The target is a sensor of an ECF-type sigma factor from Bacteroidota, possibly just one domain of it.

Target sequence: MKIKYSITCLLCLILSSSVWGQDKKKQMSYERLKSLKINSILEQVDLTTEEEAFVWRAYDQYETEMRKRYYKKMKKIRHNTYKKIDDLSDAEASETLDSISYFKSQKEILYQKFSETLKTKLTAKKVLKIHIAEEKFHRKMVHQSRNKKNIP

Starting binder: EEDLLFIFFLFITDEELEQMDEEELKNLFRIIVAQIAEEDGDPEAAEEFLEEIREALSDNGSDFFADEGAEVTVEGVADALVEFIEQFQ

Here is the predicted structure of the unmutated complex.
């Protein structure tokens, strides 16, 4: 049984008590939310303490690289080109298409690298369970966003 | 700072974001704000979070809150952030 924020809220309270008390001035809201996501996902997989620490660090690096190397790059492309689309030369449009293609391929390479990193210390079955848990996490967020009775 | 402008991608994929309408994205933002408020047990934590996002938006060229005396509300920040993210699509 779950209330709509129960797992995330419980992890927040536990982690907030220990993390915020020790590293308050270094913690940012984005990093706090990233930690809550990662902890929620790892709760779904039966990992030893050593495995949890390893996966947490690899996951944190994966999320950081996705933000820097994919999401920020795609936003910059859109800012610099899409609102000026009628003014682009054909050559500029071609270069933009190549850049989009490149960053989408980098997104897939980052995912593959994350999986390979995890497999250095985990079975492929555990790695697959981590990916499935992330898919379920995203699906839950989308479902809650679409169901008005779950909105606080 | 500007990292806060990408918080949606912690919770949904870019493919899912493309399939969600503006109201659904605003609902997701409300869920995130509620998580912040519940984590600290302090309603002022949510207000601080909203101000952090407002500052990040202003630092990145948004004039959504340019009016003097405009209040930073969940709804106003949600509107501004969704507008920012739609430029990503």
């Amino acid at each position: 049984m779950k209330i709509k924020y129960s797992i995330t809220c419980l992890l927040c309270l536990i982690l907030s008590s220990s993390v915020w008390g020790q590293d308050k001035k270094k913690q940012m809201s984005y990093e706090r939310l990233k930690s809550l996501k990662i902890n929620s996902i790892l709760e779904q997989v039966d990992l030893t303490t050593e495995e949890e620490a390893f996966v947490w660090r690899a996951y944190d690096q994966y999320e950081t690289e996705m933000r820097k190397r994919y999401y920020k790059k795609m936003k910059k492309i859109r800012h610099n080109t899409y609102k000026k689309i009628d003014d682009l030369s054909d050559a500029e449009a071609s270069e933009t298409l190549d850049s989009i293609s490149y960053f989408k391929s980098q997104k897939e390479i980052l995912y593959q690298k994350f999986s390979e990193t995890l497999k250095t210390k985990l079975t492929a079955k555990k790695v697959l369970k981590i990916h499935i848990a992330e898919e379920k996490f995203h699906r839950k967020m989308v479902h809650q966003s679409r169901n008005k009775k779950n909105i606080p | 700072e500007e990292d806060l402008l990408f918080i949606f991608f912690l919770f949904i994929t870019d493919e899912e974001l493309e399939q969600m309408d503006e109201e659904e994205l605003k609902n997701l933002f409300r869920i995130i704000v509620a998580q912040i408020a519940e984590e600290d047990g302090d309603p002022e934590a949510a207000e601080e979070f909203l101000e952090e996002i407002r500052e990040a938006l202003s630092d990145n060229g948004s004039d959504f809150f340019a009016d003097e005396g405009a209040e930073v509300t969940v709804e106003g920040v949600a509107d501004a952030l969704v507008e920012f993210i739609e430029q990503f699509q």

All the structures and binding effects described here are computed predictions, and none has been measured.

What happens with histidine in place of the binder's Glu52?

Result: The mutant ranks lower, so the starting binder remains the parent sequence. Glu52, in the fourth helix, hydrogen-bonds to the target's Ser29, whereas histidine only grazes it. The binder also repositions, and its Asp3 loses a salt bridge to target Lys72. Losing these polar links probably contributes.

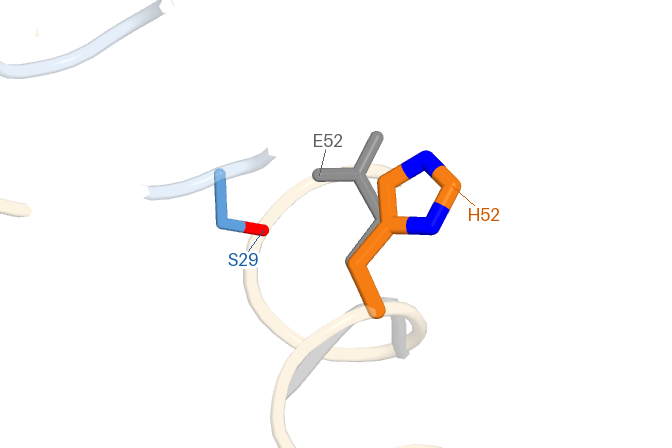
Histidine in place of Glu52 near target Ser29, with the old binder overlaid on the new pose, the old side chain gray, the new one orange and the target's residues blue. Dashes in these pictures mark polar contacts in a single prediction; the text counts only contacts that most of the models share.

How does the binder fare with aspartate in place of Glu24 and asparagine in place of Phe88?

Result: It ranks about level, and neither swap is kept. In the third helix, the shorter aspartate retains the salt bridge to target Arg146 but no longer lies against it. In the fifth, asparagine gives up the ring's contacts with target Met74 and Lys75 and just brushes His79.

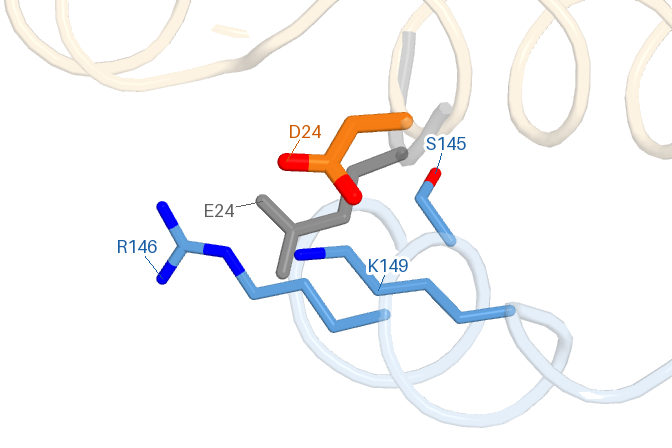
Aspartate in place of Glu24, with target Ser145, Arg146 and Lys149.

What about aspartate in place of Glu2 and tyrosine in place of Leu10, both in the binder's first helix?

Result: The ranking hardly moves, and the parent sequence stays. The acid at position 2 trades its salt bridge with target Lys72 for one with Lys75. Tyrosine keeps leucine's contacts with target Tyr30, Leu33 and Lys34 and reaches Glu63, but a backbone hydrogen bond to Lys37 disappears. Gains and losses may cancel.

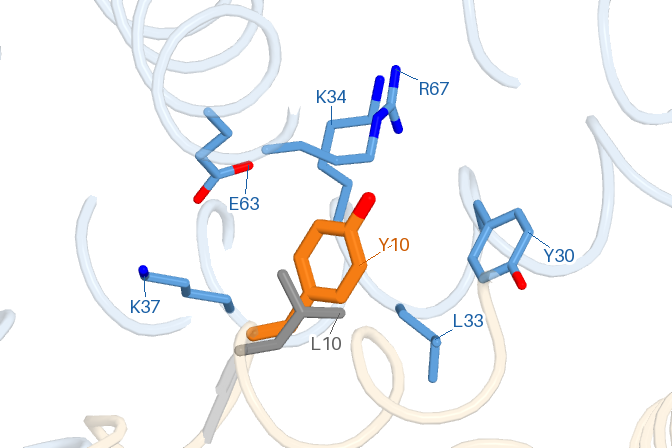
Tyrosine in place of Leu10, with target Tyr30, Leu33, Lys34, Lys37 and Glu63.

What follows from glutamine in place of the binder's Glu39 and tyrosine in place of its Phe49?

Result: This pair ranks lower and is dropped. Glutamine, in a loop, rests against target Leu36 as glutamate does. In the fourth helix, tyrosine keeps phenylalanine's contact with target Leu33 but loses Ser29, and binder Asp3 loses its bridge to target Lys72. Either the removed charge or the added hydroxyl could be responsible.

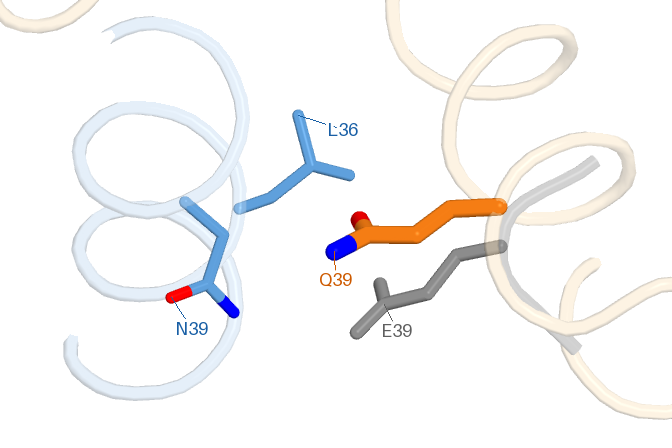
Glutamine in place of Glu39 near target Leu36 and Asn39, with the old binder overlaid on the new pose.

Suppose the binder has phenylalanine in place of Leu28 and lysine in place of Glu39: how does it rank?

Result: Far lower, so both swaps are discarded. In the third helix, phenylalanine presses against target Met141 and Ser145, which leucine only skims. Lysine loses the hold on target Leu36, and binder Arg30 and Ile31 let go of target Ile151. The ring may crowd its neighbours, or the positive charge may suit this basic target poorly; the pair cannot tell us which.

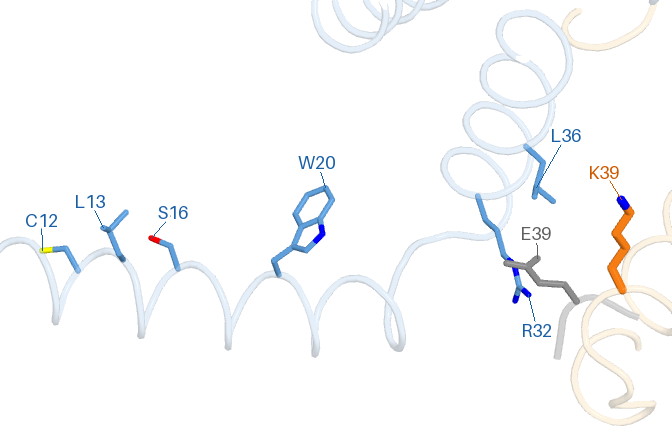
Lysine in place of Glu39, with target residues including Arg32 and Leu36.

What is the effect of glutamate in place of Asp3 and valine in place of Leu4, in the binder's first helix?

Result: The mutant ranks higher and becomes the parent sequence. Glutamate still lies against target Tyr30 and Arg67, but lacks aspartate's salt bridges to Arg67 and Lys72 here and approaches the like-charged Glu31. Valine largely withdraws from target Ser29 and Tyr30. These contacts do not explain the gain, and neither swap can be credited alone.

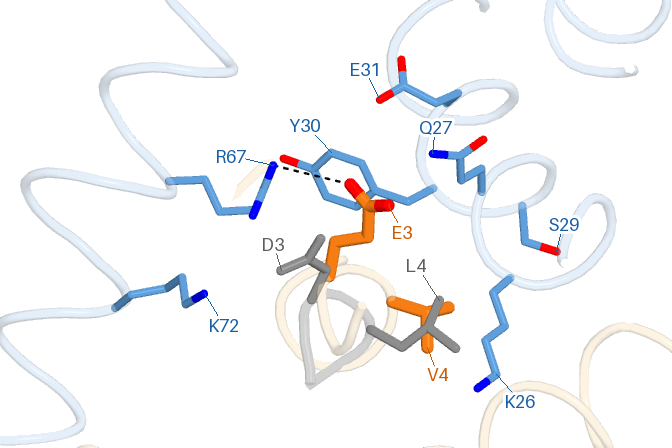
Glutamate in place of Asp3 and valine in place of Leu4, with target Ser29, Tyr30, Glu31, Arg67 and Lys72.

What does asparagine in place of the binder's Phe88 do by itself?

Result: It ranks about the same and is not adopted. In this parent sequence, Phe88 touches target Tyr71, Met74, Lys75 and Arg78, with a backbone hydrogen bond to Arg78. Asparagine exchanges all that for a hydrogen bond to target His79, suggesting that the ring is dispensable despite its broad contact.

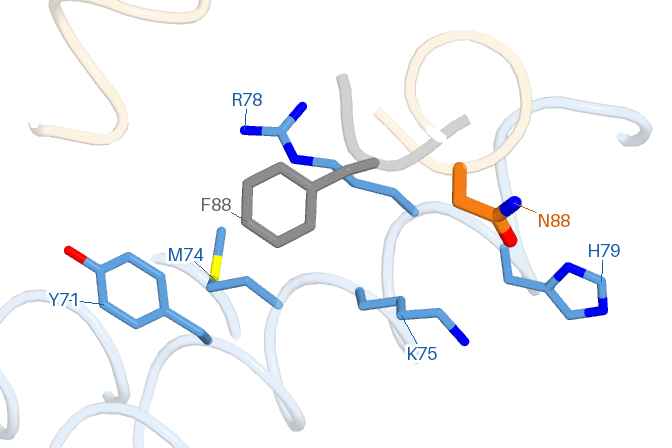
Asparagine in place of Phe88, with target Tyr71, Met74, Lys75, Arg78 and His79.

How does phenylalanine in place of the binder's Leu10 compare?

Result: It ranks far lower, and leucine stays. The ring keeps target Tyr30, Leu33 and Lys34 and leans on Lys37 and Glu63, but the backbone hydrogen bond to Lys37 goes. The binder moves, pulling its Glu3 off target Tyr30 and Arg67. The earlier tyrosine mutant loses the same bond and holds its rank, so neither that loss nor ring size is a sufficient explanation. Tyrosine's hydroxyl may suit the charged surroundings better, though that mutant also differs elsewhere.

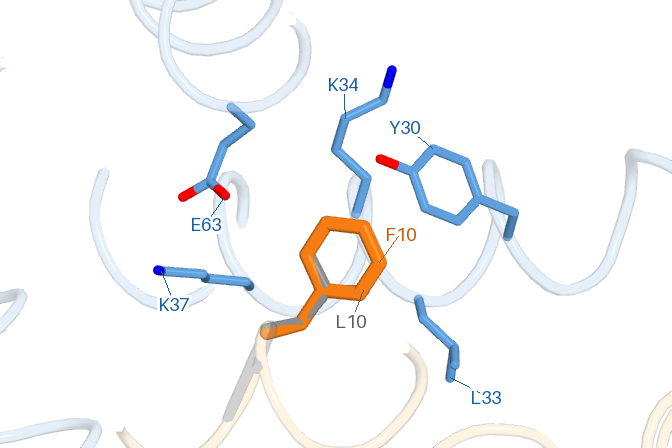
Phenylalanine in place of Leu10, with target Tyr30, Leu33, Lys34, Lys37 and Glu63.

What if the binder has lysine in place of Glu2?

Result: Its rank is essentially unchanged, as is the parent sequence. The salt bridge to target Lys72 vanishes, and the new lysine sits near the like-charged target Lys26. The flexibility of a chain end may let it tolerate either charge.

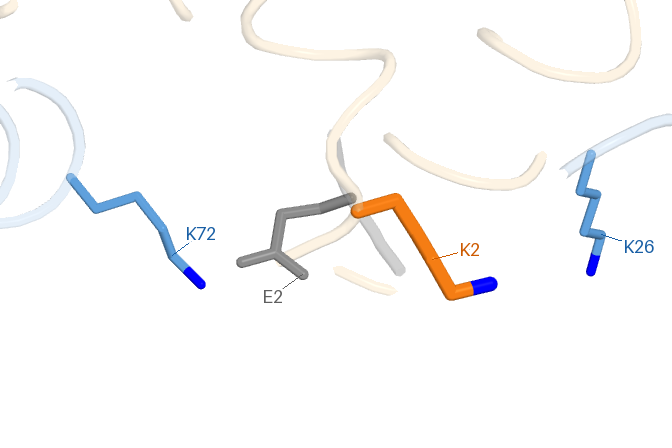
Lysine in place of Glu2, with target Lys26 and Lys72.

And glutamate in place of Asp40, in a binder loop?

Result: The mutant ranks alongside the parent sequence and is not kept. Both acids form a salt bridge with target Arg32. The longer one also lies along the arginine, and the binder settles differently, with no evident benefit.

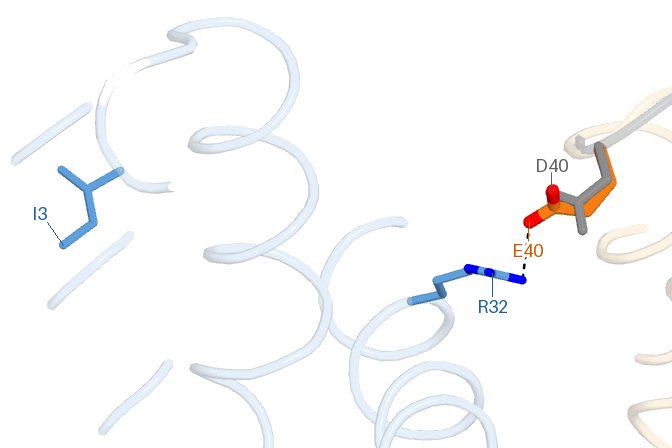
Glutamate in place of Asp40, with target Ile3 and Arg32.

Where do leucine in place of Glu3 and tyrosine in place of Phe49 leave the binder?

Result: Ranked far lower, so neither is carried forward. Leucine keeps target Tyr30 and Arg67, adds Gln27 and removes the like-charge encounter with Glu31. Tyrosine loses target Leu33 and scarcely meets Ser29 as the binder shifts. Both mutants with Tyr49 rank lower, which casts suspicion on it, but losing the acid beside target Arg67 could also matter.

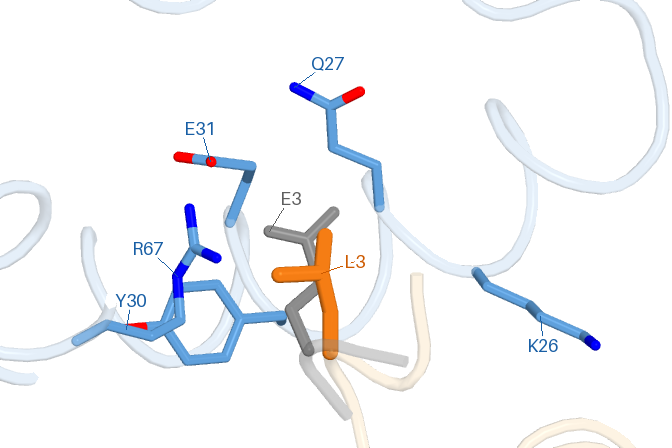
Leucine in place of Glu3, with target Gln27, Tyr30, Glu31 and Arg67.

How does the binder respond to methionine in place of Phe49?

Result: It ranks higher, and this mutant is now the parent sequence. Methionine keeps the contact with target Ser29 and gives up Leu33. Meanwhile binder Ile36 reaches target Ser29, and binder Glu48 forms a salt bridge with target Arg32. A slim, flexible side chain may let its neighbours fit in ways that a rigid ring does not.

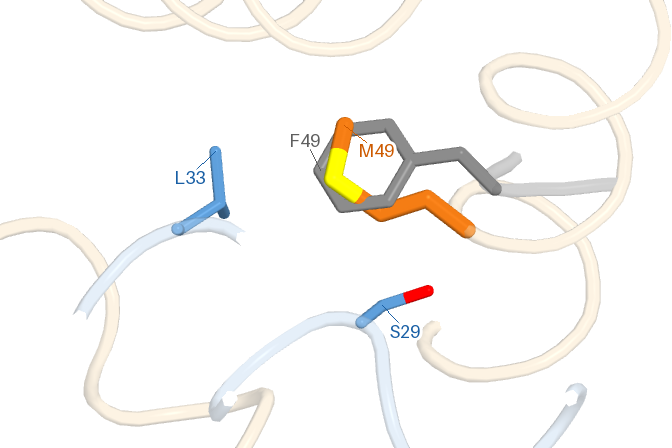
Methionine in place of Phe49, with target Ser29 and Leu33.

What comes of aspartate in place of the binder's Glu24 on its own?

Result: It ranks neither clearly higher nor lower, and glutamate is retained. Again the salt bridge to target Arg146 survives while the close packing goes, so side-chain length seems unimportant here.

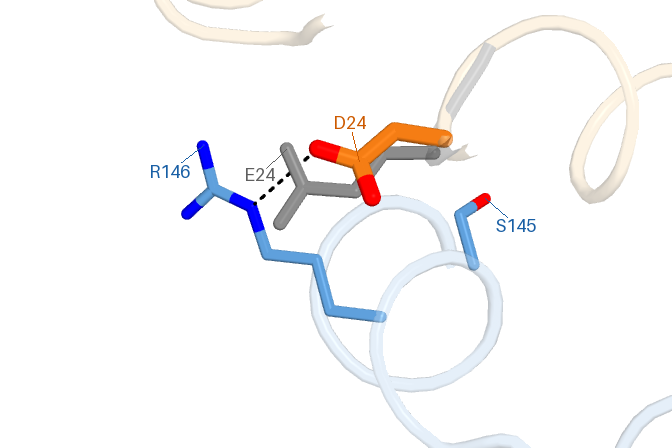
Aspartate in place of Glu24, with target Ser145 and Arg146.

What happens with glycine in place of Phe6 and aspartate in place of Phe9, in the binder's first helix?

Result: The mutant ranks far lower and is set aside. Glycine abandons the ring's contacts with target Arg67, Tyr71, Lys72 and Lys75. Aspartate keeps target Tyr71 and adds a salt bridge to Lys75, but binder Asp14 loses its packing against target Tyr70 and its bridge to Lys107. Lost hydrophobic surface is a likely cause, and glycine may also loosen the helix, though the two swaps cannot be separated.

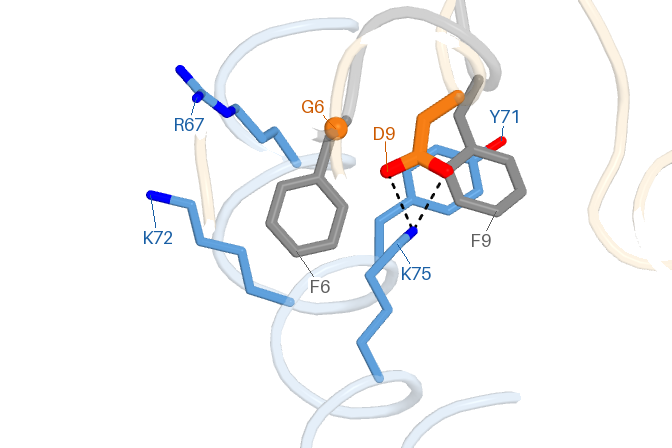
Glycine in place of Phe6 and aspartate in place of Phe9, with target Arg67, Tyr71, Lys72 and Lys75.

What does lysine in place of the binder's Leu5 do?

Result: It ranks far lower, leaving the parent sequence as it is. Leu5, in the first helix, has no lasting contact with the target, whereas lysine lies against target Lys75. The binder reorients, its Glu2 losing target Lys72 and its Glu3 losing target Tyr30. Repulsion between the lysines is plausible, as is a role for leucine in supporting the binder's fold.

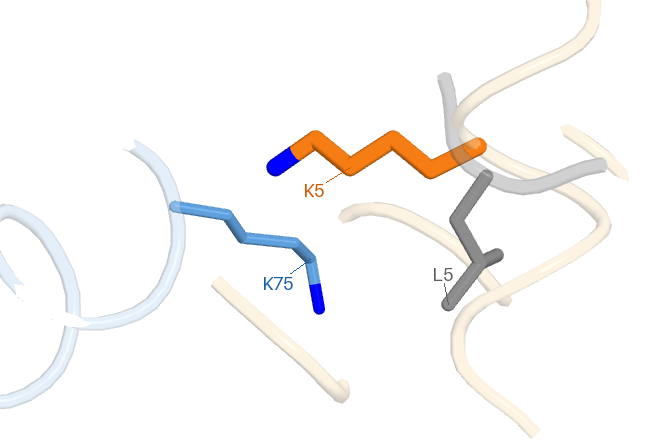
Lysine in place of Leu5, with target Lys75.

The best design overall carries glutamate in place of Asp3, valine in place of Leu4 and methionine in place of Phe49. It ranks far higher than the start, and its interface is predicted with confidence. In this model, binder Glu3 does form a salt bridge with target Arg67.

Final binder: EEEVLFIFFLFITDEELEQMDEEELKNLFRIIVAQIAEEDGDPEAAEEMLEEIREALSDNGSDFFADEGAEVTVEGVADALVEFIEQFQ

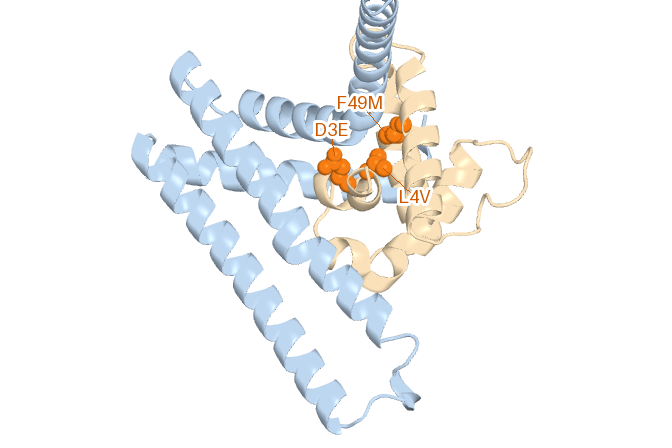
The whole final complex, with the target pale blue, the binder pale orange and the side chains that differ from the start as orange spheres.

The predictions favor a hydrophobic first helix in the binder: Phe6 and Phe9 against target Tyr71, and Leu10 beside target Tyr30, Leu33 and Lys34. They also favor Glu3 together with Val4, flexible Met49 at target Ser29, and Glu52 hydrogen-bonded to that serine.

Binder Phe11, against target Leu33, Phe137 and Met141, and binder Asp14 and Glu15, paired with target Lys107, also carry the modelled interface, though no swap tests them. Either acid serves at binder positions 24 and 40, opposite target Arg146 and Arg32, while positions 2 and 88 are forgiving.

The predictions argue against lysine at binder position 5, phenylalanine at 10, histidine at 52 and removing the rings at 6 and 9 together. Tyrosine at 49, leucine at 3, phenylalanine at 28 and loss of the acid at 39 are suspect, but only on the evidence of paired swaps.